A binder at this site on the Apea-like HEPN domain-containing protein from Gammaproteobacteria had to cover scattered nonpolar groups on a surface crowded with carboxylates. The target's helices placed Leu15, Phe72 and Ala138 among glutamates and histidines, while a loop presented Val128 and Leu130 on either side of Glu129.The target had this sequence: MNGAIFRQLNIPVELATEFLAVFSRMEYALKSTEFADGGPARVDPAWDRFANHIHERFTQLEDEHLAEAAKFLLEQRPRKQVLRDGRLQFVEQELEQGQRSTQQLLKMVRTVRNNLFHGGKYSPDGEVELGRNEHLIAASLEILKQCRRLHEGVLNSYER

The starting binder was a nanobody of 122 residues: EVQVVESGGGLVQPGGSLRLSCAASGFASFSHFDVLGWYRQAPGNQHERVAIIFGRWYRNYPDSVKGRFTISRDNAKNTGYLQMNSLKSEDTAVYYCATVSDEPGQPGYIYWGQGTQVTVSS

This is the structural model for those sequences.
Amino acid sequence: MNGAIFRQLNIPVELATEFLAVFSRMEYALKSTEFADGGPARVDPAWDRFANHIHERFTQLEDEHLAEAAKFLLEQRPRKQVLRDGRLQFVEQELEQGQRSTQQLLKMVRTVRNNLFHGGKYSPDGEVELGRNEHLIAASLEILKQCRRLHEGVLNSYER
Amino acid sequence: EVQVVESGGGLVQPGGSLRLSCAASGFASFSHFDVLGWYRQAPGNQHERVAIIFGRWYRNYPDSVKGRFTISRDNAKNTGYLQMNSLKSEDTAVYYCATVSDEPGQPGYIYWGQGTQVTVSS
């Protein structure tokens, strides 16, 4: 397969592939550290606990590219998939009151993954802007790469 | 009124170079020029993107032009550029620049220029 599905989404194959690989490896890293939630029947990555744990260090990073990526994700937020009147729709997300910015950012990154991975091949609103899906993926990848290095256990598990 | 104007096209021999310019005007502030893309269309073909730039950090090119074309921007002049080197006959097309403004009344609207012809021939 030569990446035809990523071309339908107007996303470069290499970028989409890297994002999905990095995201998947990050989930494993969380689940193999203290950032695992669940019980005997299942385990889930504890994204919110991780985000809040690293928040102070994340906000102290001085990187202009990271700052631009974060601003984009928070101001031009990915839409989330919902079911309305029996149909799949994409709706705007509101920022939740009281959440720290790092938690909000990682929620946006997960929304981007869900839209790409779970069959979000078309969004009328996503095709209105020049390169929007590509921008969302590129910004999300930058956020993940910066976050993974802010916890030694997660980084070690990620790199193993 | 926001306007986008391309310039710098022309006739060039294979192996030559051209630099295209994309001048945007009518913005309330030059800082609104966040996304810039270059597209081309040859006769009988669908248009294709040959470069995109987001902010100051992200650039991307298709394999057909990677290594030969370079997109850049000068925010102080509200102008984008496409440097085209090692031109080939298959690069012959009308080249268009596109930008997105986040103006309050027209969020996400794409502004297209009218195009500039590039012809690569012996």

All structures and binding outcomes described here were computed predictions, not measurements. Numbering is sequential along each chain and follows no antibody scheme. Mutations always refer to the binder, and each variant was compared with the parent, the best design up to that point.

## Variant 1: W57V/N60R

In the binder's CDR2, Trp57 rested against target His65, Glu68 and Ala138, while Asn60 grazed target Pro12 and Glu134. Consider W57V/N60R, which greatly worsened predicted binding. No reliable binding arrangement emerged, and the starting design remained the parent. Valine may have been too small to replace the indole, although the arginine could also have contributed.

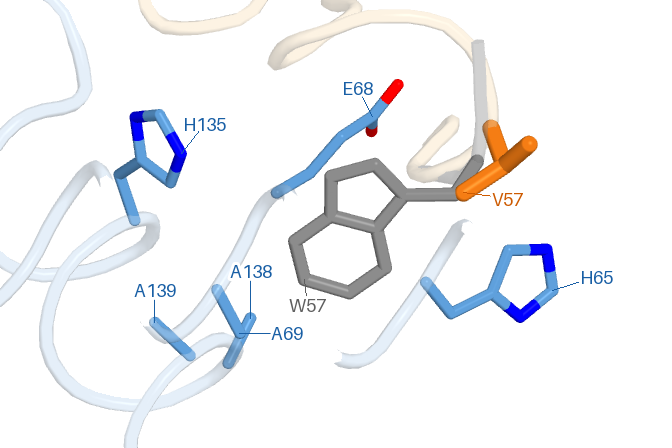
W57V is shown near target His65, Glu68 and Ala138, with the old side chain gray, the new one orange and target residues blue. Here and below, any dashes link polar atoms that lie close in one sampled model; the description keeps to bonds found in a majority of the models.

## Variant 2: D34Y/N60H

Binder Asp34, in CDR1, had no consistent partner, and Asn60 only brushed target Pro12 and Glu134. When D34Y/N60H was made, predicted binding went up, and this variant became the parent. The new Tyr34 lay against target Phe72 and His135, while His60 met target Pro12 and hydrogen-bonded to Glu14. Both rings plausibly filled underused space, so neither could take sole credit.

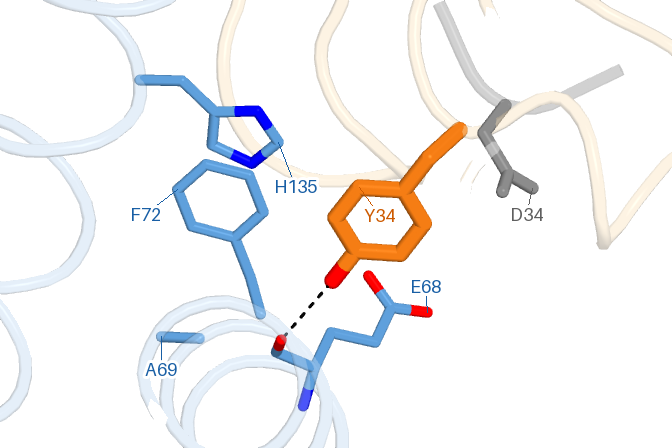
D34Y is shown with target Glu68, Ala69, Phe72 and His135.

## Variant 3: V35K/Y58Q

Val35 of CDR1 touched target Leu130. Tyr58 of CDR2 covered target Leu15, Glu134 and Ala138 and hydrogen-bonded to that glutamate. V35K/Y58Q was worth a look, because it severely impaired modelled binding. The complex could not be placed with confidence. A charge beside leucine and the loss of a broad aromatic contact were both likely costs.

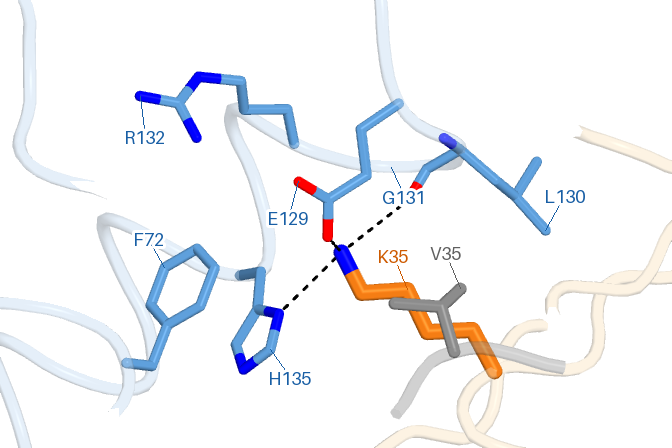
V35K is shown near target Phe72, Leu130 and His135.

## Variant 4: F54H

Phe54 of CDR2 lay across target Gly131, Glu134 and His135. The F54H variant was predicted to engage the target far less strongly than the parent did. Histidine still touched target Gly131 and His135 and added a hydrogen bond to the glycine backbone, but the Glu134 contact disappeared. The bond apparently did not repay the lost packing and the cost of burying a more polar ring.

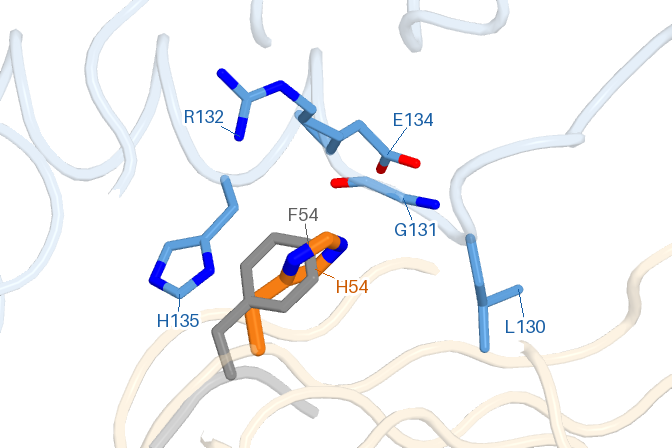
F54H is shown beside target Gly131, Glu134 and His135.

## Variant 5: Y34V/F54D

Binder Tyr34 and Phe54 both met target His135, the former also reaching Phe72 and the latter Gly131 and Glu134. Consider Y34V/F54D, which sharply weakened computed binding and left no dependable structure. Two rings were removed together, and the aspartate may also have been repelled by target Glu134.

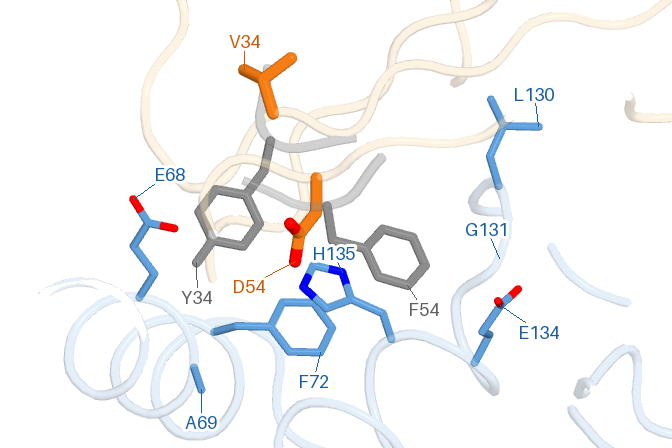
Y34V/F54D is overlaid on the parent's pose, near target Phe72, Glu134 and His135.

## Variant 6: F54L/W57G

Within CDR2, Phe54 covered target Gly131, Glu134 and His135, and Trp57 covered target His65, Glu68 and Ala138. With F54L/W57G in place, predicted binding fell steeply, and the binder's position became uncertain. Leucine preserved nonpolar character whereas glycine removed a whole side chain, making W57G the likelier cause, though this pair could not establish it.

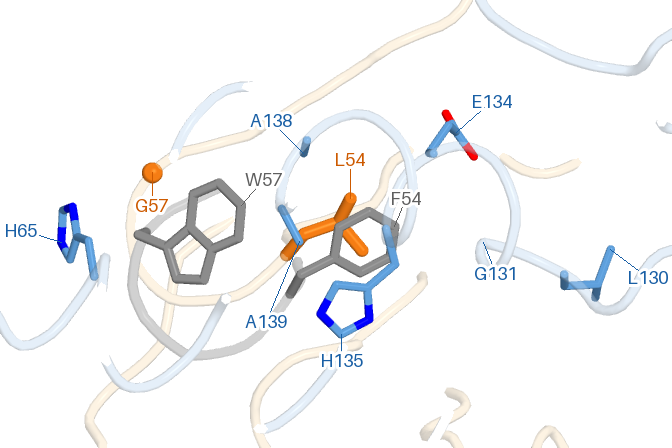
F54L/W57G is shown with target His65, Gly131, His135 and Ala138.

## Variant 7: Y34A/F54D

Binder Tyr34 leaned on target Phe72 and His135, and binder Phe54 on target Gly131, Glu134 and His135. Y34A/F54D merited attention, because it greatly impaired predicted binding. No trustworthy contacts could be assigned. As in variant 5, lost aromatic surface and an added acid offered explanations that could not be separated.

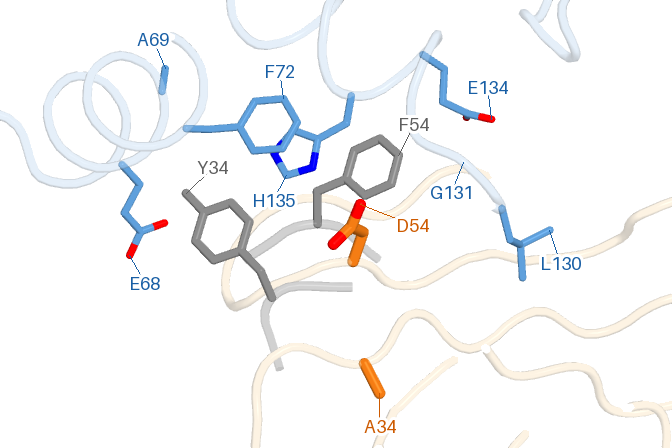
Y34A/F54D is shown near target Phe72, Gly131, Glu134 and His135.

## Variant 8: Y34E

Here binder Tyr34, the partner of target Phe72 and His135, was changed alone. The Y34E variant was predicted to engage the target much less strongly than the parent did, and it found no convincing orientation. Glutamate probably sacrificed ring packing while bringing negative charge toward an already acidic surface.

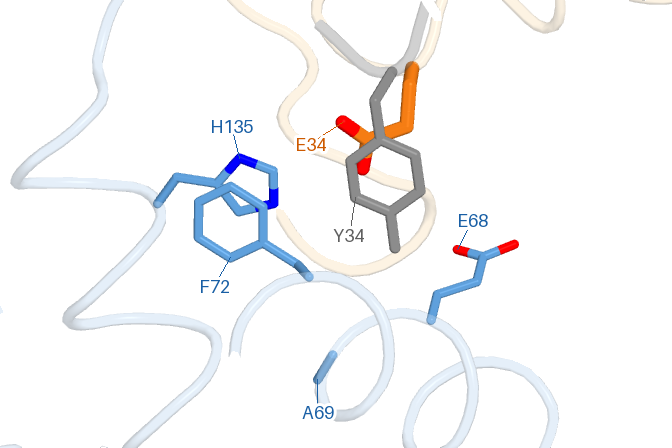
Y34E is overlaid on the parent's pose, beside target Glu68, Phe72 and His135.

## Variant 9: Y58G/A98G/D102A

Binder Tyr58 contacted target Leu15, Glu134 and Ala138. In CDR3, Ala98 only skimmed target Leu130, and Asp102 skimmed target Lys71 and Gln76. Consider Y58G/A98G/D102A, which made modelled binding far worse, with no reliable complex. Losing the tyrosine's packing and hydrogen bond seemed the main cost, although two new glycines could also have loosened the binder.

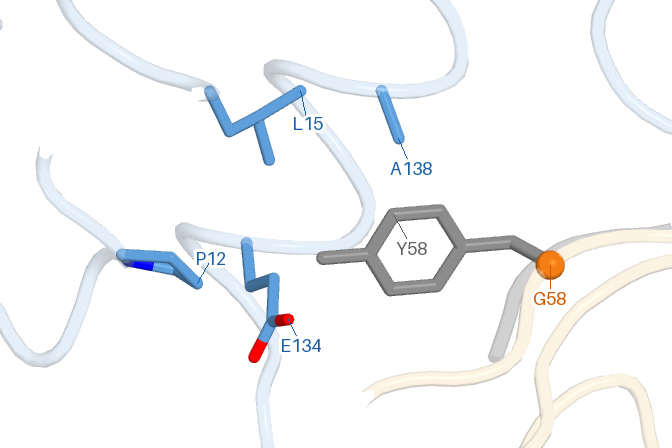
Y58G is overlaid on the parent's pose, with target Pro12, Leu15, Glu134 and Ala138.

## Variant 10: R56Y

Arg56 of CDR2 formed salt bridges with target Glu64 and Glu68, plus a backbone hydrogen bond to Glu68. When R56Y was made, predicted binding stayed about the same, and the parent was kept. Tyrosine lost both salt bridges but preserved the backbone bond. The ion pairs evidently added little, as often happens where water competes for charged groups.

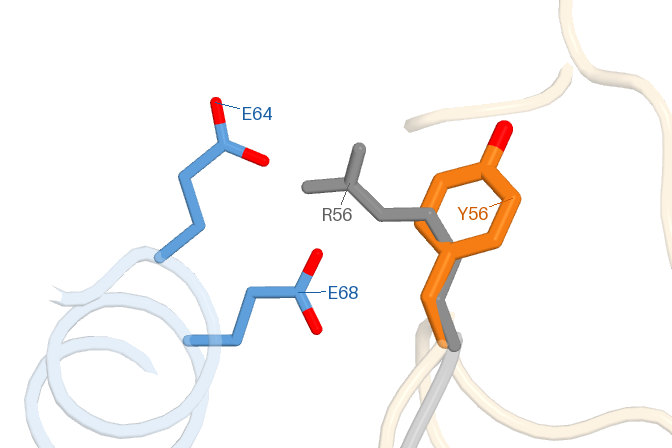
R56Y is shown with target Glu64 and Glu68.

## Variant 11: I110T

Ile110 of CDR3 lay along the target loop at Val128, Glu129 and Leu130. I110T was worth a look, because it improved predicted binding, and it was carried forward. Threonine stayed against target Leu130 and hydrogen-bonded to the backbone of Val128 and Leu130. Its hydroxyl and methyl groups probably suited a loop offering both peptide groups and a nonpolar side chain.

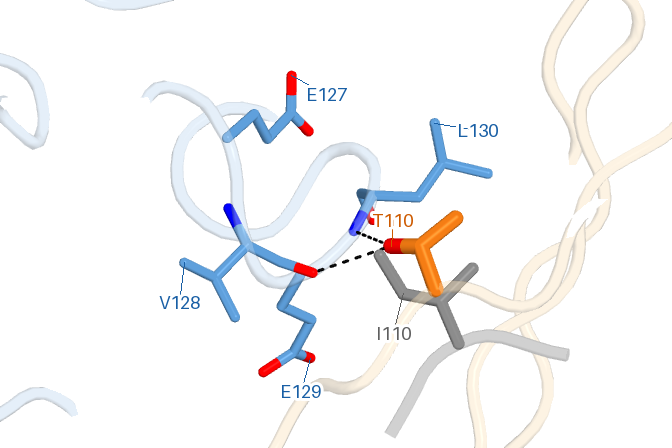
I110T is shown beside target Val128, Glu129 and Leu130.

## Variant 12: A98M

Binder Ala98 made only glancing contact with target Leu130. The A98M variant was predicted to engage the target far less strongly than the parent did. No well-defined complex remained to explain why. Methionine may have crowded the leucine or disturbed the base of CDR3, since a light contact need not imply spare room.

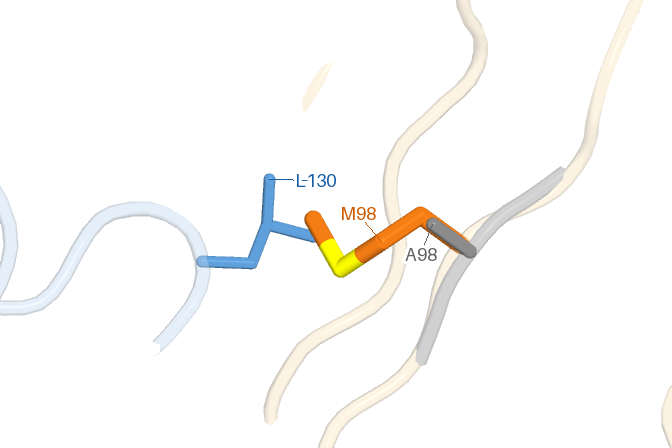
A98M is overlaid on the parent's pose, next to target Leu130.

## Variant 13: W57G/H60N

Binder Trp57 spanned target His65, Glu68, Ala138 and Ala139, while binder His60 touched target Pro12 and hydrogen-bonded to Glu14. Consider W57G/H60N, which greatly worsened computed binding. The binder shifted, with Gly57 scarcely reaching target His65 and Asn60 only brushing target Pro12 and Glu134. Removing both rings probably deprived CDR2 of the supports that set its position.

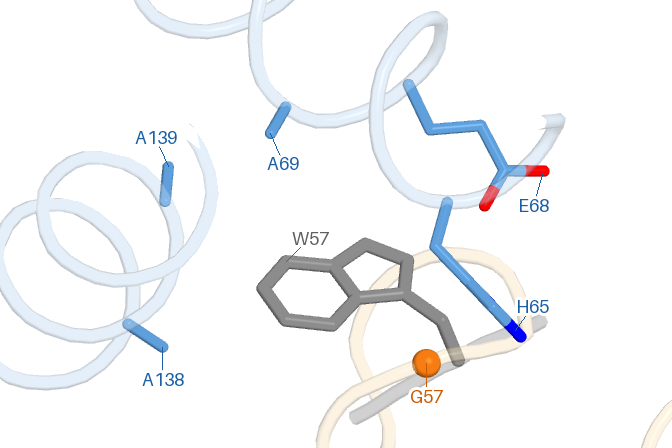
W57G is shown near target His65, Glu68, Ala138 and Ala139.

## Variant 14: F54L/V100T/G108K

Binder Phe54 covered target Gly131, Glu134 and His135. In CDR3, Val100 met target Glu129 and Leu130, and Gly108 grazed target Val128 and Glu129. When F54L/V100T/G108K was made, predicted binding rose, and all three mutations passed into the parent.

Leu54 kept the phenylalanine's partners, Thr100 only skimmed target Leu130, and Lys108 hydrogen-bonded to target Gln76 while lying against Glu129. Binder Trp57 also exchanged target Ala138 and Ala139 for Glu64. The lysine's reach and charge offered a plausible source of the gain, but no variant isolated it. Leucine's acceptance here strengthened the suspicion against W57G in variant 6.

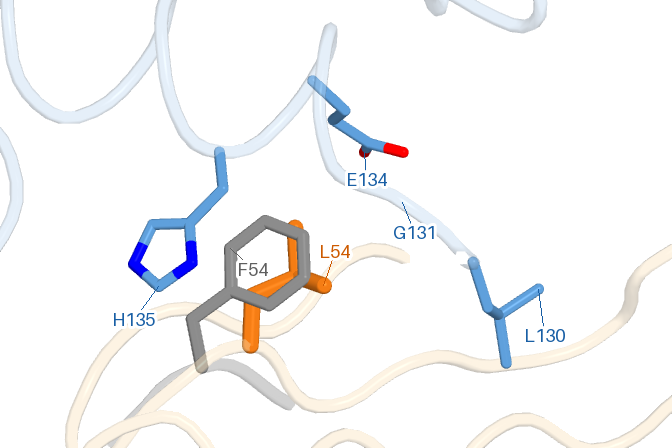
F54L is shown with target Leu130, Gly131, Glu134 and His135.

## Variant 15: H32R/R56T/Q106R

His32 of CDR1 touched target Lys71, and Gln106 of CDR3 had no regular partner. Binder Arg56 now rested on target Glu68, retaining its backbone hydrogen bond. H32R/R56T/Q106R deserved a look, because it hardly moved predicted binding, and the parent stood.

Arg32 still met target Lys71, and Arg106 remained unengaged. Thr56 kept the contacts with target Glu68 and added a hydrogen bond, while binder Trp57 lost target Glu64. Either these positions were tolerant or small effects cancelled.

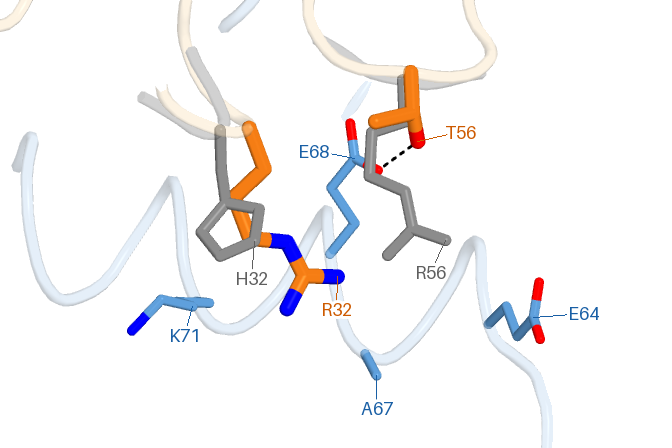
H32R/R56T is shown near target Glu64, Glu68 and Lys71.

## Variant 16: W57R/Y58M

Binder Trp57 lay on target Glu64, His65 and Glu68, and its neighbour Tyr58 on target Leu15, Glu134 and Ala138. The W57R/Y58M variant was predicted to engage the target much less strongly than the parent did, and no credible arrangement emerged. Flexible chains apparently could not replace the two rings and the tyrosine's hydrogen bond, even with arginine's complementary charge.

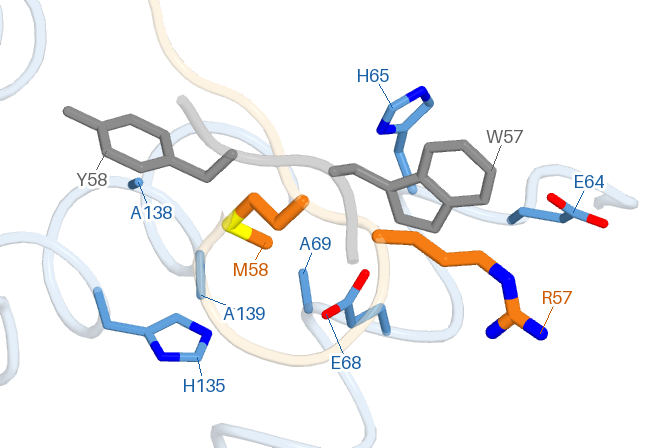
W57R/Y58M is shown with target Glu64, His65, Glu68 and Ala138.

## Variant 17: T99L/T110Q

In CDR3, Thr99 grazed target Leu130. Binder Thr110 rested against the same leucine, although its earlier hydrogen bonds were no longer evident. Consider T99L/T110Q, which severely weakened modelled binding. Leu99 had no consistent partner, while Gln110 still touched target Leu130. These modest contact changes did not explain so large a loss.

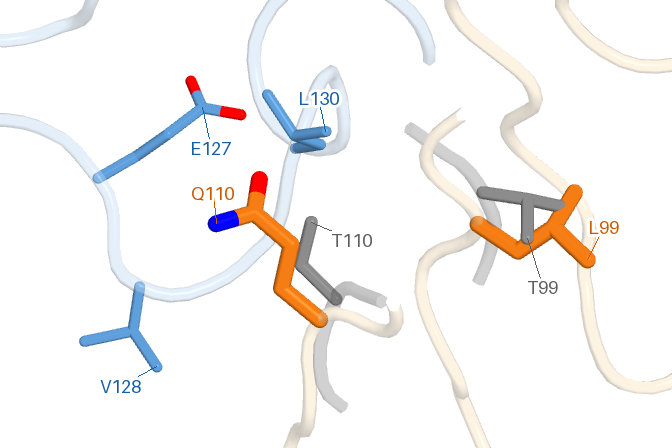
T99L/T110Q is shown beside target Glu127, Val128 and Leu130.

## Variant 18: H32R/W57G/K108G

Binder His32 met target Lys71, and binder Trp57 covered target Glu64, His65 and Glu68. Lys108 linked CDR3 to target Gln76 and Glu129. When H32R/W57G/K108G was made, predicted binding dropped sharply.

Arg32 brought its positive charge close to target Lys71, while Gly57 and Gly108 only brushed target His65 and Glu129, respectively. Binder Ile52 gained contact with target Leu130, and binder Leu54 lost target Gly131. Because H32R had been tolerated in variant 15, the two deleted side chains seemed the likelier causes.

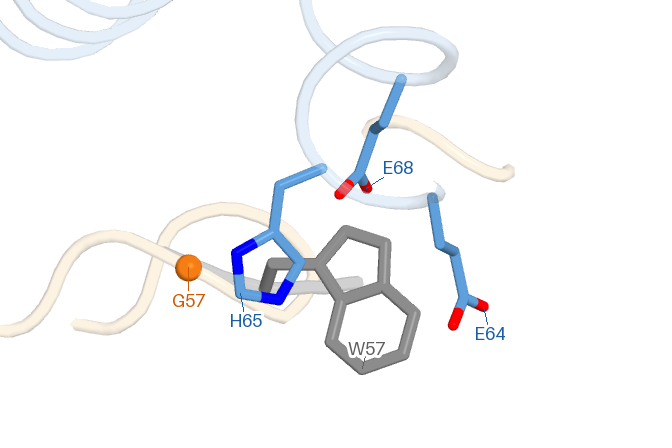
W57G is shown with target Glu64, His65 and Glu68.

## What the predictions favored

The best design was variant 14, carrying D34Y/F54L/N60H/V100T/G108K/I110T: EVQVVESGGGLVQPGGSLRLSCAASGFASFSHFYVLGWYRQAPGNQHERVAIILGRWYRHYPDSVKGRFTISRDNAKNTGYLQMNSLKSEDTAVYYCATTSDEPGQPKYTYWGQGTQVTVSS

Its predicted binding was far better than that of the starting design, and its interface was modelled with moderate confidence.

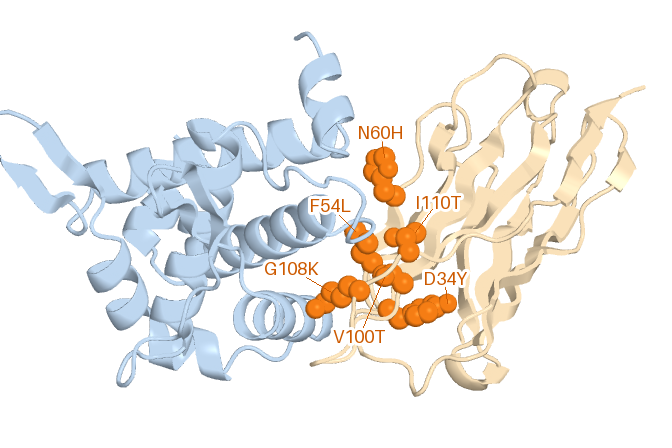
The whole final complex is shown with the target pale blue, the binder pale orange and side chains that differ from the start as orange spheres.

Despite the target's acidity, the predictions favored aromatic and nonpolar packing at the heart of the interface. Binder Trp57 covered the target helix around His65, and binder Tyr58 combined packing with a hydrogen bond to target Glu134. Every variant lacking either fared much worse, though always alongside other mutations. Binder position 54 accepted phenylalanine or leucine. Position 34 favored tyrosine, although its contacts were not among those seen in the final model.

Around target Leu130, the favored design kept binder Val35 and Tyr39, a small Ala98 and Thr110. Polar contacts completed the interface: binder Arg49 with target Glu134, binder His60 with target Glu14, and binder Lys108 with target Gln76. Binder position 56 tolerated quite different side chains, all of which preserved its backbone bond to target Glu68.

The predictions argued against acids at binder positions 34 and 54, histidine at 54, bulk at 98 and probably charge at 35. Above all, they disfavored trading the rings at 57 and 58 for small or flexible side chains.